# Mutations in an antibody Fv modelled against a Histomonas meleagridis NTF2 family protein

The starting design is an antibody Fv that sits on loops and neighbouring strands of a nuclear transport factor 2 family protein from Histomonas meleagridis. All structures and effects on binding are computed predictions, not measurements.

Target: MEAKQDEAAVAKFYDEMYQHMINKDMNALSNMMTDNFYLIHLTGKKELKNEFLQSIENGSLNYYSYSDTDLSVTVNGEKATLTGKSIVSAAVYGGEKKPWKLQLDIDLEKINGQWLMTTMHGSIFE

Starting design: VH: EVQLVESGGGLVQPGGSLRLSCAASGFTVRTYLMHWVRQAPGKGLEWVASILRSLGLIYYADSVKGRFTISADTSKNTAYLQMNSLRAEDTAVYYCARAKFPFFYSEDDFDYWGQGTLVTVSS VL: DIQMTQSPSSLSASVGDRVTITCRASQSIDDKLAWYQQKPGKAPKLLIYSADTLESGVPSRFSGSRSGTDFTLTISSLQPEDFATYYCQQDLLFPLTFGQGTKVEIK

A model of the two together, with the target as the first chain:
């Protein structure tokens, strides 16, 4: 019962995250992250929470829509992992809008009854 | 040691073509944004084109769009600029340069440059 | 497109002088600004990235600062090897754009 509710909450988290990225609701997106949130590059290097949020706010990353989602959620107590594969319409560095086969691997923690992401790894799937 | 070496410059008539090469060592061109920047005699720097091979990102300045093609060959660790329909205003020293950090690391500074190759377009 | 307006276009100075070069962006670029030094017949050399971060191996007499869309390169005490042309460049959005350059000449 509680684990099934947590799985549903984590699955809904994925859609809410994309909606905030698309709408540039930076305060709302920030509130979905822990203070120590970081993005892991393909090379294993960290990118800080504020750097990621800034890239969306300043237009270096523009998200327009997402679709065709294949979502995998695993909940273990107050921790969860989420793998989402979506076709994402986005423009990078002010370039042309393109469809991207984007995979996000997200770690989450439930803190004060709220799921927050702690790390995110972005990659391209095929 | 990171090193970039341009080649392929020369004298060409208007409407002609040249292919510039930028041979890289000390890093892989696949995961770094690679840039071409040109400088006409006595003039400032003008960005021309960029490629991030790993993600298929390609960008062109409006002045060269449709005439120039940037590419990269990972097996040869080399970036290329195919220049077609050349015009007198394309006369410049062409530099290749590398972004400081690999992938989308939010800062696209050019920390390594080649020594440049001269392209002269003259009738 | 983001226009970078650099001033002055040239200046004359003596060894030991404090030199200031400014660059203005036509819109907000946050801290996504780099400074390059170029000597005649040579490729540009990165001095400062992220508006105020000194590239490794660059002397500490070079510094950068930002106020809104105005950016400043300062050489605190000009040395003989600092006579060159300096360029700013925004690296937030394509097309990437450079200022027109500032030539620093010996007085």
């Amino acid at each position: 019962m509680e684990a099934k509710q947590d799985e549903a909450a984590v699955a809904k988290f994925y859609d809410e995250m994309y909606q905030h990225m698309i709408n540039k609701d930076m305060n709302a997106l920030s509130n979905m992250m822990t203070d120590n949130f970081y993005l892991i590059h393909l090379t294993g290097k960290k990118e800080l929470k504020n750097e990621f949020l800034q890239s969306i706010e300043n237009g270096s990353l523009n998200y327009y829509s997402y679709s065709d989602t294949d979502l995998s959620v695993t909940v273990n107590g107050e921790k969860a992992t989420l793998t989402g594969k979506s076709i994402v319409s986005a423009a990078v560095y002010g370039g042309e809008k393109k469809p991207w086969k984007l995979q996000l691997d997200i770690d989450l923690e439930k803190i004060n009854g709220q799921w927050l992401m702690t790390t995110m790894h972005g990659s391209i799937f095929e | 040691e990171v090193q970039l070496v341009e080649s392929g410059g020369g004298l060409v008539q208007p409407g002609g073509s040249l292919r510039l090469s930028c041979a890289a060592s000390g890093f892989t061109v696949r995961t770094y944004l690679m840039h071409w920047v040109r400088q006409a005699p006595g003039k400032g720097l003008e960005w021309v084109a960029s490629i991030l091979r790993s993600l298929g990102l390609i960008y062109y300045a409006d002045s060269v769009k449709g005439r120039f093609t940037i590419s990269a060959d990972t097996s040869k660790n080399t970036a290329y600029l195919q220049m077609n329909s050349l015009r007198a205003e394309d006369t410049a020293v062409y530099y290749c340069a590398r972004a400081k950090f690999p992938f989308f690391y939010s800062e696209d500074d050019f920390d390594y440059w080649g020594q440049g190759t001269l392209v002269t377009v003259s009738s | 497109d983001i226009q970078m307006t650099q001033s002055p276009s040239s200046l004359s100075a003596s060894v030991g002088d404090r030199v200031t070069i400014t660059c203005r962006a036509s819109q907000s670029i946050d801290d996504k600004l780099a400074w390059y030094q170029q000597k005649p017949g040579k490729a540009p050399k990165l001095l400062i990235y992220s508006a105020d971060t000194l590239e490794s191996g660059v002397p500490s007499r070079f510094s950068g600062s930002r106020s809104g869309t105005d950016f400043t390169l300062t050489i605190s005490s000009l040395q003989p090897e600092d006579f060159a042309t300096y360029y700013c460049q925004q690296d937030l959005l394509f097309p990437l754009t450079f200022g027109q350059g500032t030539k620093v000449e010996i007085k």

Numbering is sequential along each chain. Heavy CDR-H2 covers target V92 and W100, while CDR-H3 lies against target H41, L42, T43, V92 and Y93. The light chain meets target Y93 and the helical residues Q54 and N58. Heavy Y59 and light F94 hydrogen-bond to the backbone of target V92 and Y93, respectively.

## Trial 1: heavy L55E/F103L, light L92P

Heavy L55 packs against target W100 and I124, heavy F103 against target L42, and light L92 against target N58. The variant ranks worse than the starting design and has no reliable pose. A charge on a hydrophobic patch or a proline constraining CDR-L3 could be responsible.

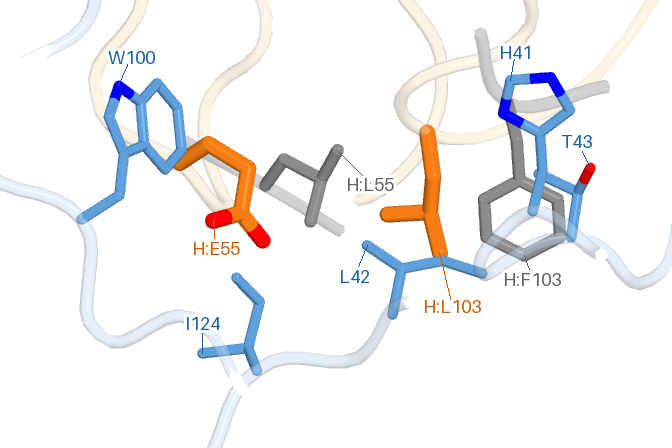
Heavy L55E/F103L near target L42, W100 and I124, with old side chains gray, new ones orange and target residues blue. Throughout, dashed lines are the polar contacts of just the one model drawn; a bond that most other predictions lack is treated as absent in the text.

## Trial 2: heavy L57S/F104Y, light D30Y

Heavy L57 rests on target V92 and W100, and heavy F104 on target V92 and Y93. Light D30 touches target Q54 and hydrogen-bonds to N58. The modelled interface deteriorates, leaving the placement uncertain. Serine probably offers too little nonpolar surface at heavy 57.

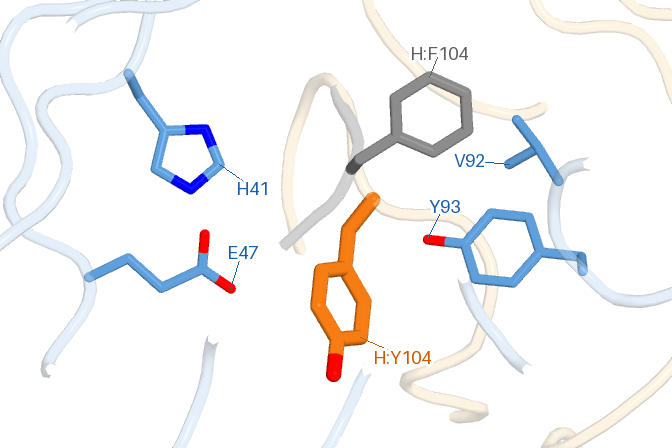
Heavy F104Y, overlaid on the earlier pose, near target H41, V92 and Y93.

## Trial 3: heavy L57D/F104Q, light L93H

Heavy L57, heavy F104 and light L93 together cover target V92, Y93 and W100. Their replacement is predicted to be deleterious. No dependable pose emerges, plausibly because polar groups now face a largely hydrophobic surface.

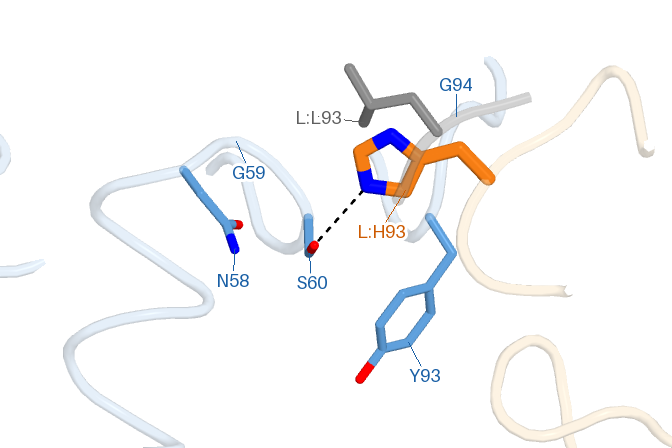
Light L93H beside target N58, S60 and Y93.

## Trial 4: heavy F104Y/Y105A, light L93M

Heavy F104 and light L93 both contact target Y93, and heavy Y105 lies against target H41. This combination ranks worse and cannot be placed with confidence. Removing the ring at heavy 105 may cost useful packing.

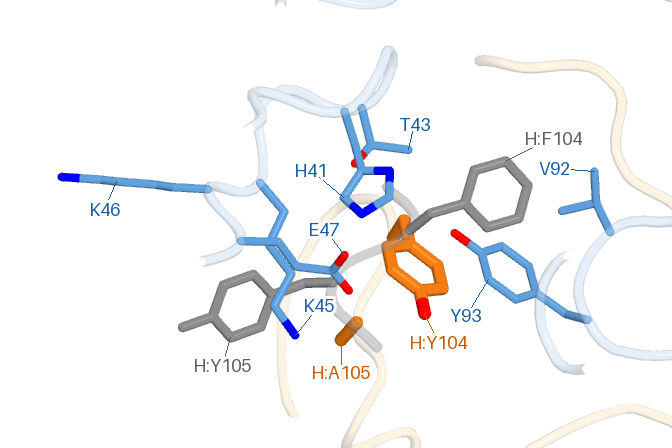
Heavy F104Y/Y105A near target H41, V92 and Y93.

## Trial 5: heavy F104W/E107D, light D91N

Heavy F104 packs against target V92 and Y93, whereas heavy E107 and light D91 make no stable contact. The modelled interface improves, and the variant becomes the running best.

Heavy W104 now lies on target H41 and T43, while heavy L55 loses target I124 and heavy F103 loses target L42. The larger indole may suit this partly polar surface, although the other mutations, still out of contact, could contribute indirectly.

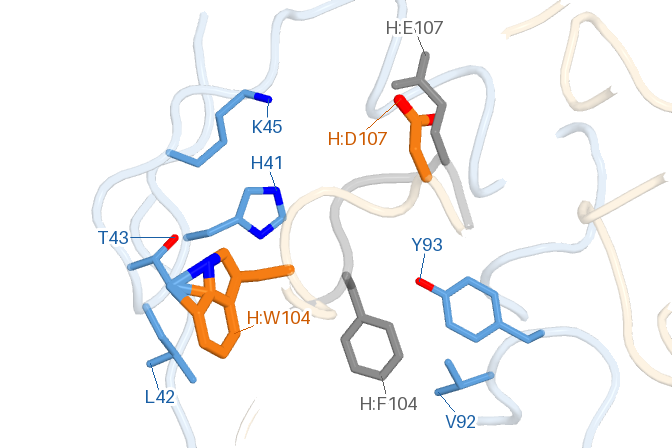
Heavy F104W/E107D with target H41, T43, V92 and Y93.

## Trial 6: heavy L57I/Y105F, light F94L

In the running best, heavy L57 contacts target V92 and W100, and heavy Y105 contacts target K45. Light F94 packs against target Y93 and shares a backbone hydrogen bond with it. The variant ranks far worse, with no credible pose. These substitutions are conservative, suggesting that shape or the tyrosine hydroxyl matters beyond hydrophobicity.

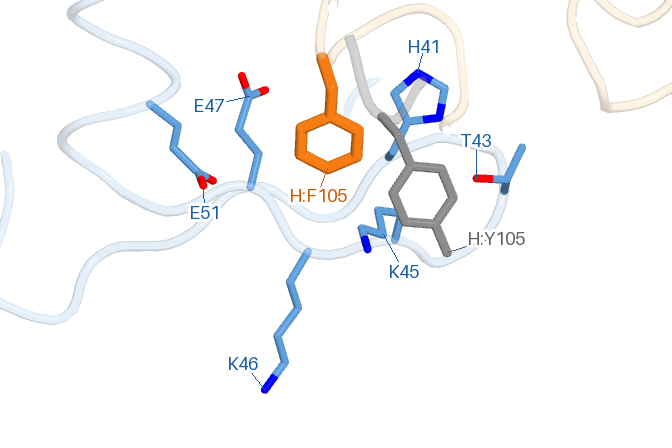
Heavy Y105F near target H41, K45 and E47.

## Trial 7: heavy G56D/F101P/F103G

Heavy G56 only grazes target K98, heavy F103 grazes target Y93, and heavy F101 has no steady partner. The mutations are predicted to be beneficial and are carried forward.

Heavy G103 forms a backbone hydrogen bond to target Y93, while heavy D56 and P101 brush target K98 and K45, respectively. Glycine's freedom and proline's rigidity may together let CDR-H3 bring its backbone closer.

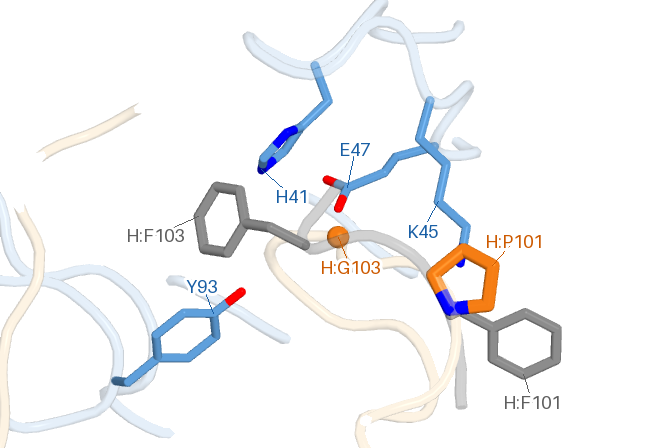
Heavy F101P/F103G near target K45 and Y93, with the old binder overlaid on the new pose.

## Trial 8: heavy P101F/W104F, light K32Y

Heavy W104 now hydrogen-bonds to target H41 and packs against H41, E47 and L61. Heavy P101 skims target K45, and light K32 has no lasting contact. The modelled interface deteriorates sharply, and no convincing pose remains. Phenylalanine lacks the indole's hydrogen-bond donor, and losing proline may loosen the loop.

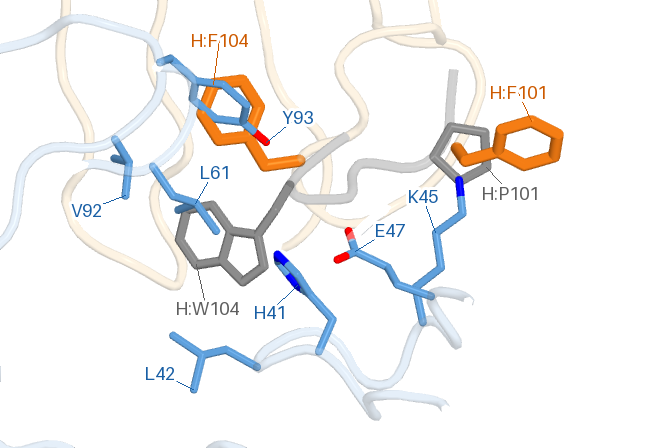
Heavy P101F/W104F, overlaid on the earlier pose, near target H41, K45, E47 and L61.

## Trial 9: heavy L55D/G103I, light L93M

Heavy L55 sits on target L42 and W100. Heavy G103 bonds to target Y93 through its backbone, and light L93 packs against the same tyrosine. The result ranks far worse and lacks a reliable placement. Aspartate is a poor match for the hydrophobic patch, and branched isoleucine may distort CDR-H3.

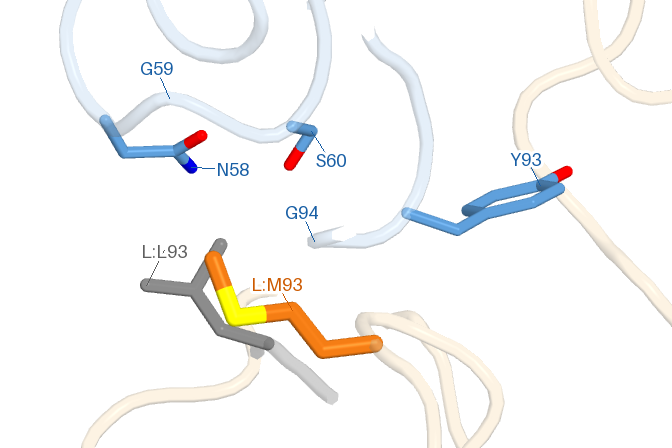
Light L93M beside target N58, S60 and Y93.

## Trial 10: heavy K100Q, light D30N/T53S

Of the residues replaced, only light D30 steadily engages the target, through a hydrogen bond to N58. The variant ranks better and takes over as the running best. Light N30 merely brushes target Q54 and N58, and the other new residues stay clear, so the contacts do not explain the gain.

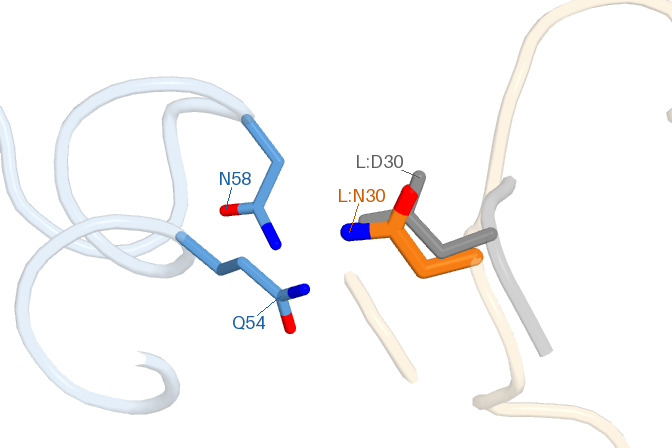
Light D30N beside target Q54 and N58.

## Trial 11: heavy P101F/W104F, light N30D

At this stage heavy P101 contacts target T43, heavy W104 contacts target K45 and K46, and light N30 skims target Q54 and N58. Restoring the starting residues is predicted to be deleterious.

Heavy F104 returns to target V92 and Y93 and makes a backbone hydrogen bond to T43. Light D30 regains its bond to target N58, and heavy L55 and Y105 add backbone bonds. However, heavy F101 disengages and heavy P102 leaves target Y93, so loop fit may outweigh the added hydrogen bonds.

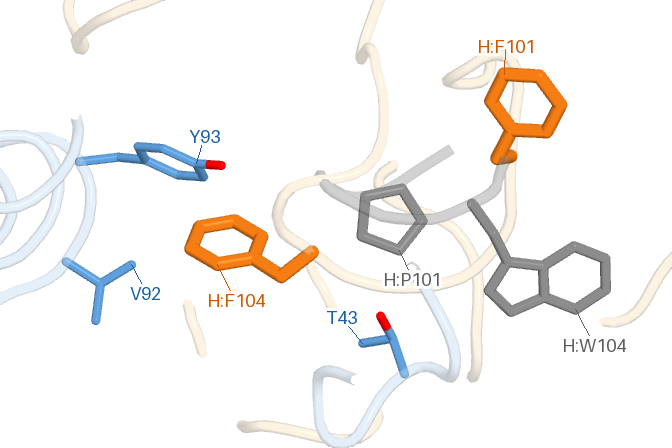
Heavy P101F/W104F near target T43, V92 and Y93, with the old binder overlaid on the new pose.

## Trial 12: heavy A99T/D109Y/F110E

Heavy A99, D109 and F110 lie at the base of CDR-H3 without steady target contact. The modelled interface improves, and these mutations join the running best.

The new residues also stay off the target, but heavy D56 gains a backbone hydrogen bond to target K98 and light N30 bonds to target N58. The effect is presumably indirect, perhaps through loop support or chain orientation.

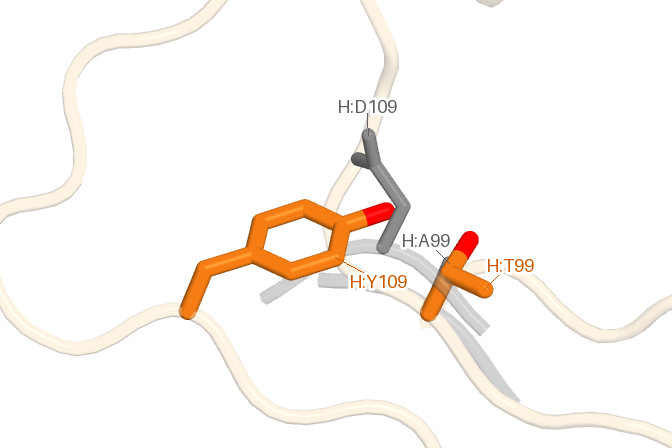
Heavy A99T/D109Y, with no target residue close enough to be drawn.

## Trial 13: heavy L55W/D56E, light L92D

Heavy L55 covers target L42 and W100, heavy D56 makes its backbone bond to target K98, and light L92 rests on target N58. The variant ranks far worse, and its pose is unresolved. Tryptophan may crowd the patch, while aspartate removes nonpolar packing from CDR-L3.

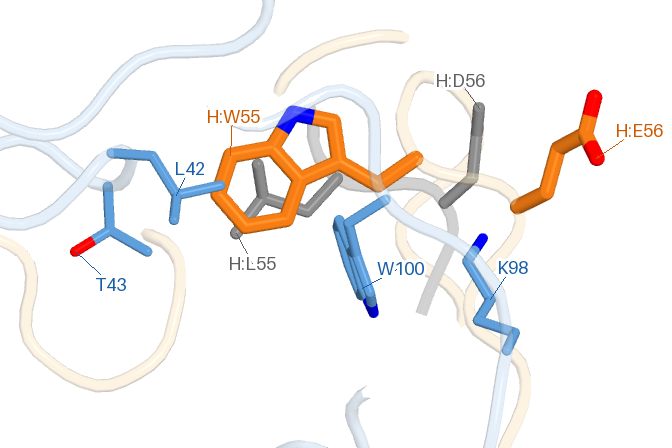
Heavy L55W/D56E near target L42, K98 and W100.

## Trial 14: heavy L57M/W104T, light F94H

Heavy L57 spans target V92, Y93 and W100, heavy W104 touches target T43, and light F94 packs against and bonds to target Y93. The change is predicted to be strongly deleterious.

Heavy M57 loses target V92, and heavy T104 has no stable contact. Light H94 keeps the backbone bond and adds a hydrogen bond, but no longer packs on target Y93. Heavy L55 leaves target W100, and light N30 loses its bond to target N58. Reduced packing is the likely cost.

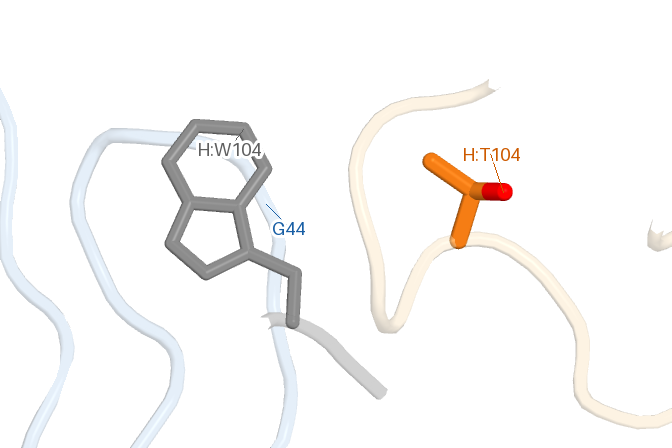
Heavy W104T near target G44, with the old binder overlaid on the new pose.

## Trial 15: heavy Q100E, light L93Y/F94V

Light L93 and F94 both lie against target Y93, while heavy Q100 just reaches target K45. The modelled interface deteriorates markedly, and no trustworthy pose is found. Enlarging one light-chain side chain and shrinking its neighbour may spoil the fit around target Y93.

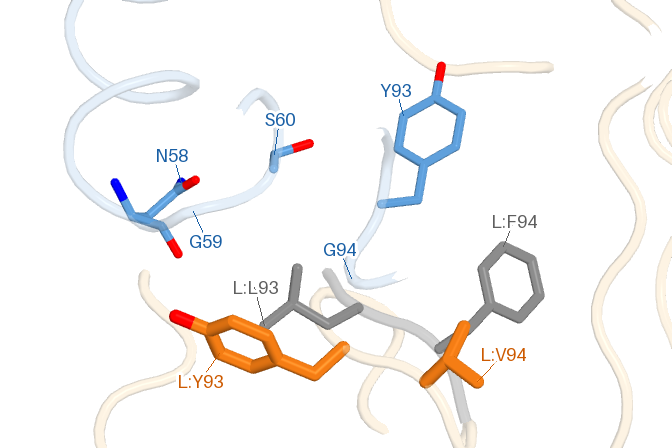
Light L93Y/F94V, overlaid on the earlier pose, near target N58, Y93 and G94.

## Trial 16: heavy Q100D/G103L, light K32G

Heavy Q100 and G103 lightly touch target K45 and S60, respectively, and light K32 has no steady partner. The variant ranks worse. The pose shifts, heavy D100 still grazes target K45, heavy L103 grazes target E47, and light N30 loses its bond to target N58. Leucine may restrict the loop without adding useful packing.

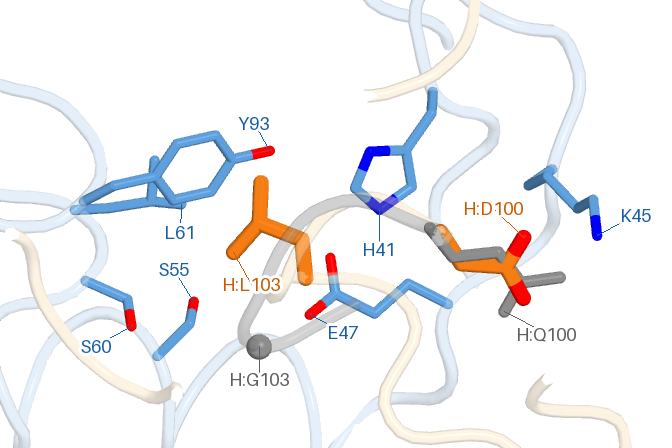
Heavy Q100D/G103L near target K45, E47 and S60.

## Trial 17: heavy L55M, light L92I/F94V

Heavy L55 contacts target L42 and W100, light L92 contacts target N58, and light F94 packs against and bonds to target Y93. This set ranks far worse.

Heavy M55 and light V94 retain those contacts, but light I92 touches the target only lightly and the pose shifts. Heavy L33, light N91 and light L96 reach target Y93, while light L93 leaves it and light N30 loses its bond to target N58. The β-branched residues may reshape CDR-L3.

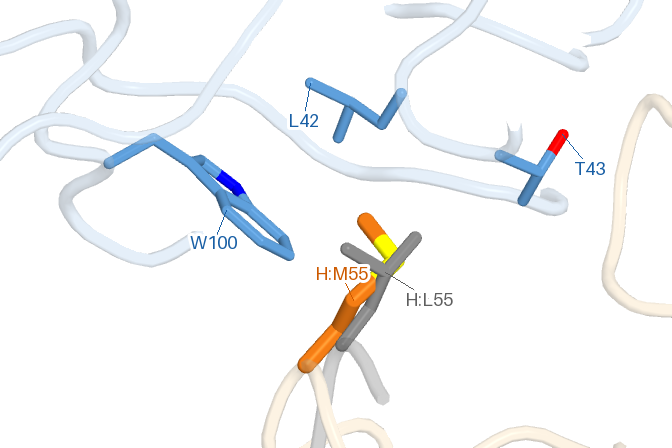
Heavy L55M near target L42, T43 and W100.

## Final design and target preferences

The best design is the trial 12 variant, which ranks far better than the start and has a moderately confident predicted interface. It carries heavy G56D/A99T/K100Q/F101P/F103G/F104W/E107D/D109Y/F110E and light D30N/T53S/D91N.

Final design: VH: EVQLVESGGGLVQPGGSLRLSCAASGFTVRTYLMHWVRQAPGKGLEWVASILRSLDLIYYADSVKGRFTISADTSKNTAYLQMNSLRAEDTAVYYCARTQPPGWYSDDYEDYWGQGTLVTVSS VL: DIQMTQSPSSLSASVGDRVTITCRASQSINDKLAWYQQKPGKAPKLLIYSADSLESGVPSRFSGSRSGTDFTLTISSLQPEDFATYYCQQNLLFPLTFGQGTKVEIK

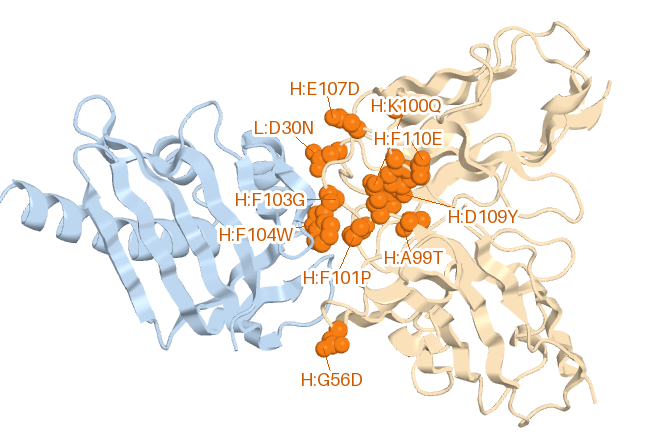
The final complex, with the target pale blue, the binder pale orange and side chains that differ from the start as orange spheres.

Because mutations come in groups, preferences at single positions remain inferences. The predictions favor enclosing target Y93 with nonpolar and aromatic side chains: heavy L57, Y59, P101 and P102, and light L93 and F94. They also favor leucines at heavy 55 and 57 over target L42, V92 and W100, and at light 92 against target N58.

Backbone hydrogen bonds involving heavy D56, heavy Y59 and light F94 secure target K98, V92 and Y93, and a small polar residue at light 30 reaches target N58. In CDR-H3, the predictions favor proline at heavy 101, glycine at 103 and large aromatics at 104 and 105, although their partners vary between models. They disfavor charges on the hydrophobic patch, bulk at heavy 103, and even conservative replacements of heavy L55, heavy L57 or light L92, L93 and F94.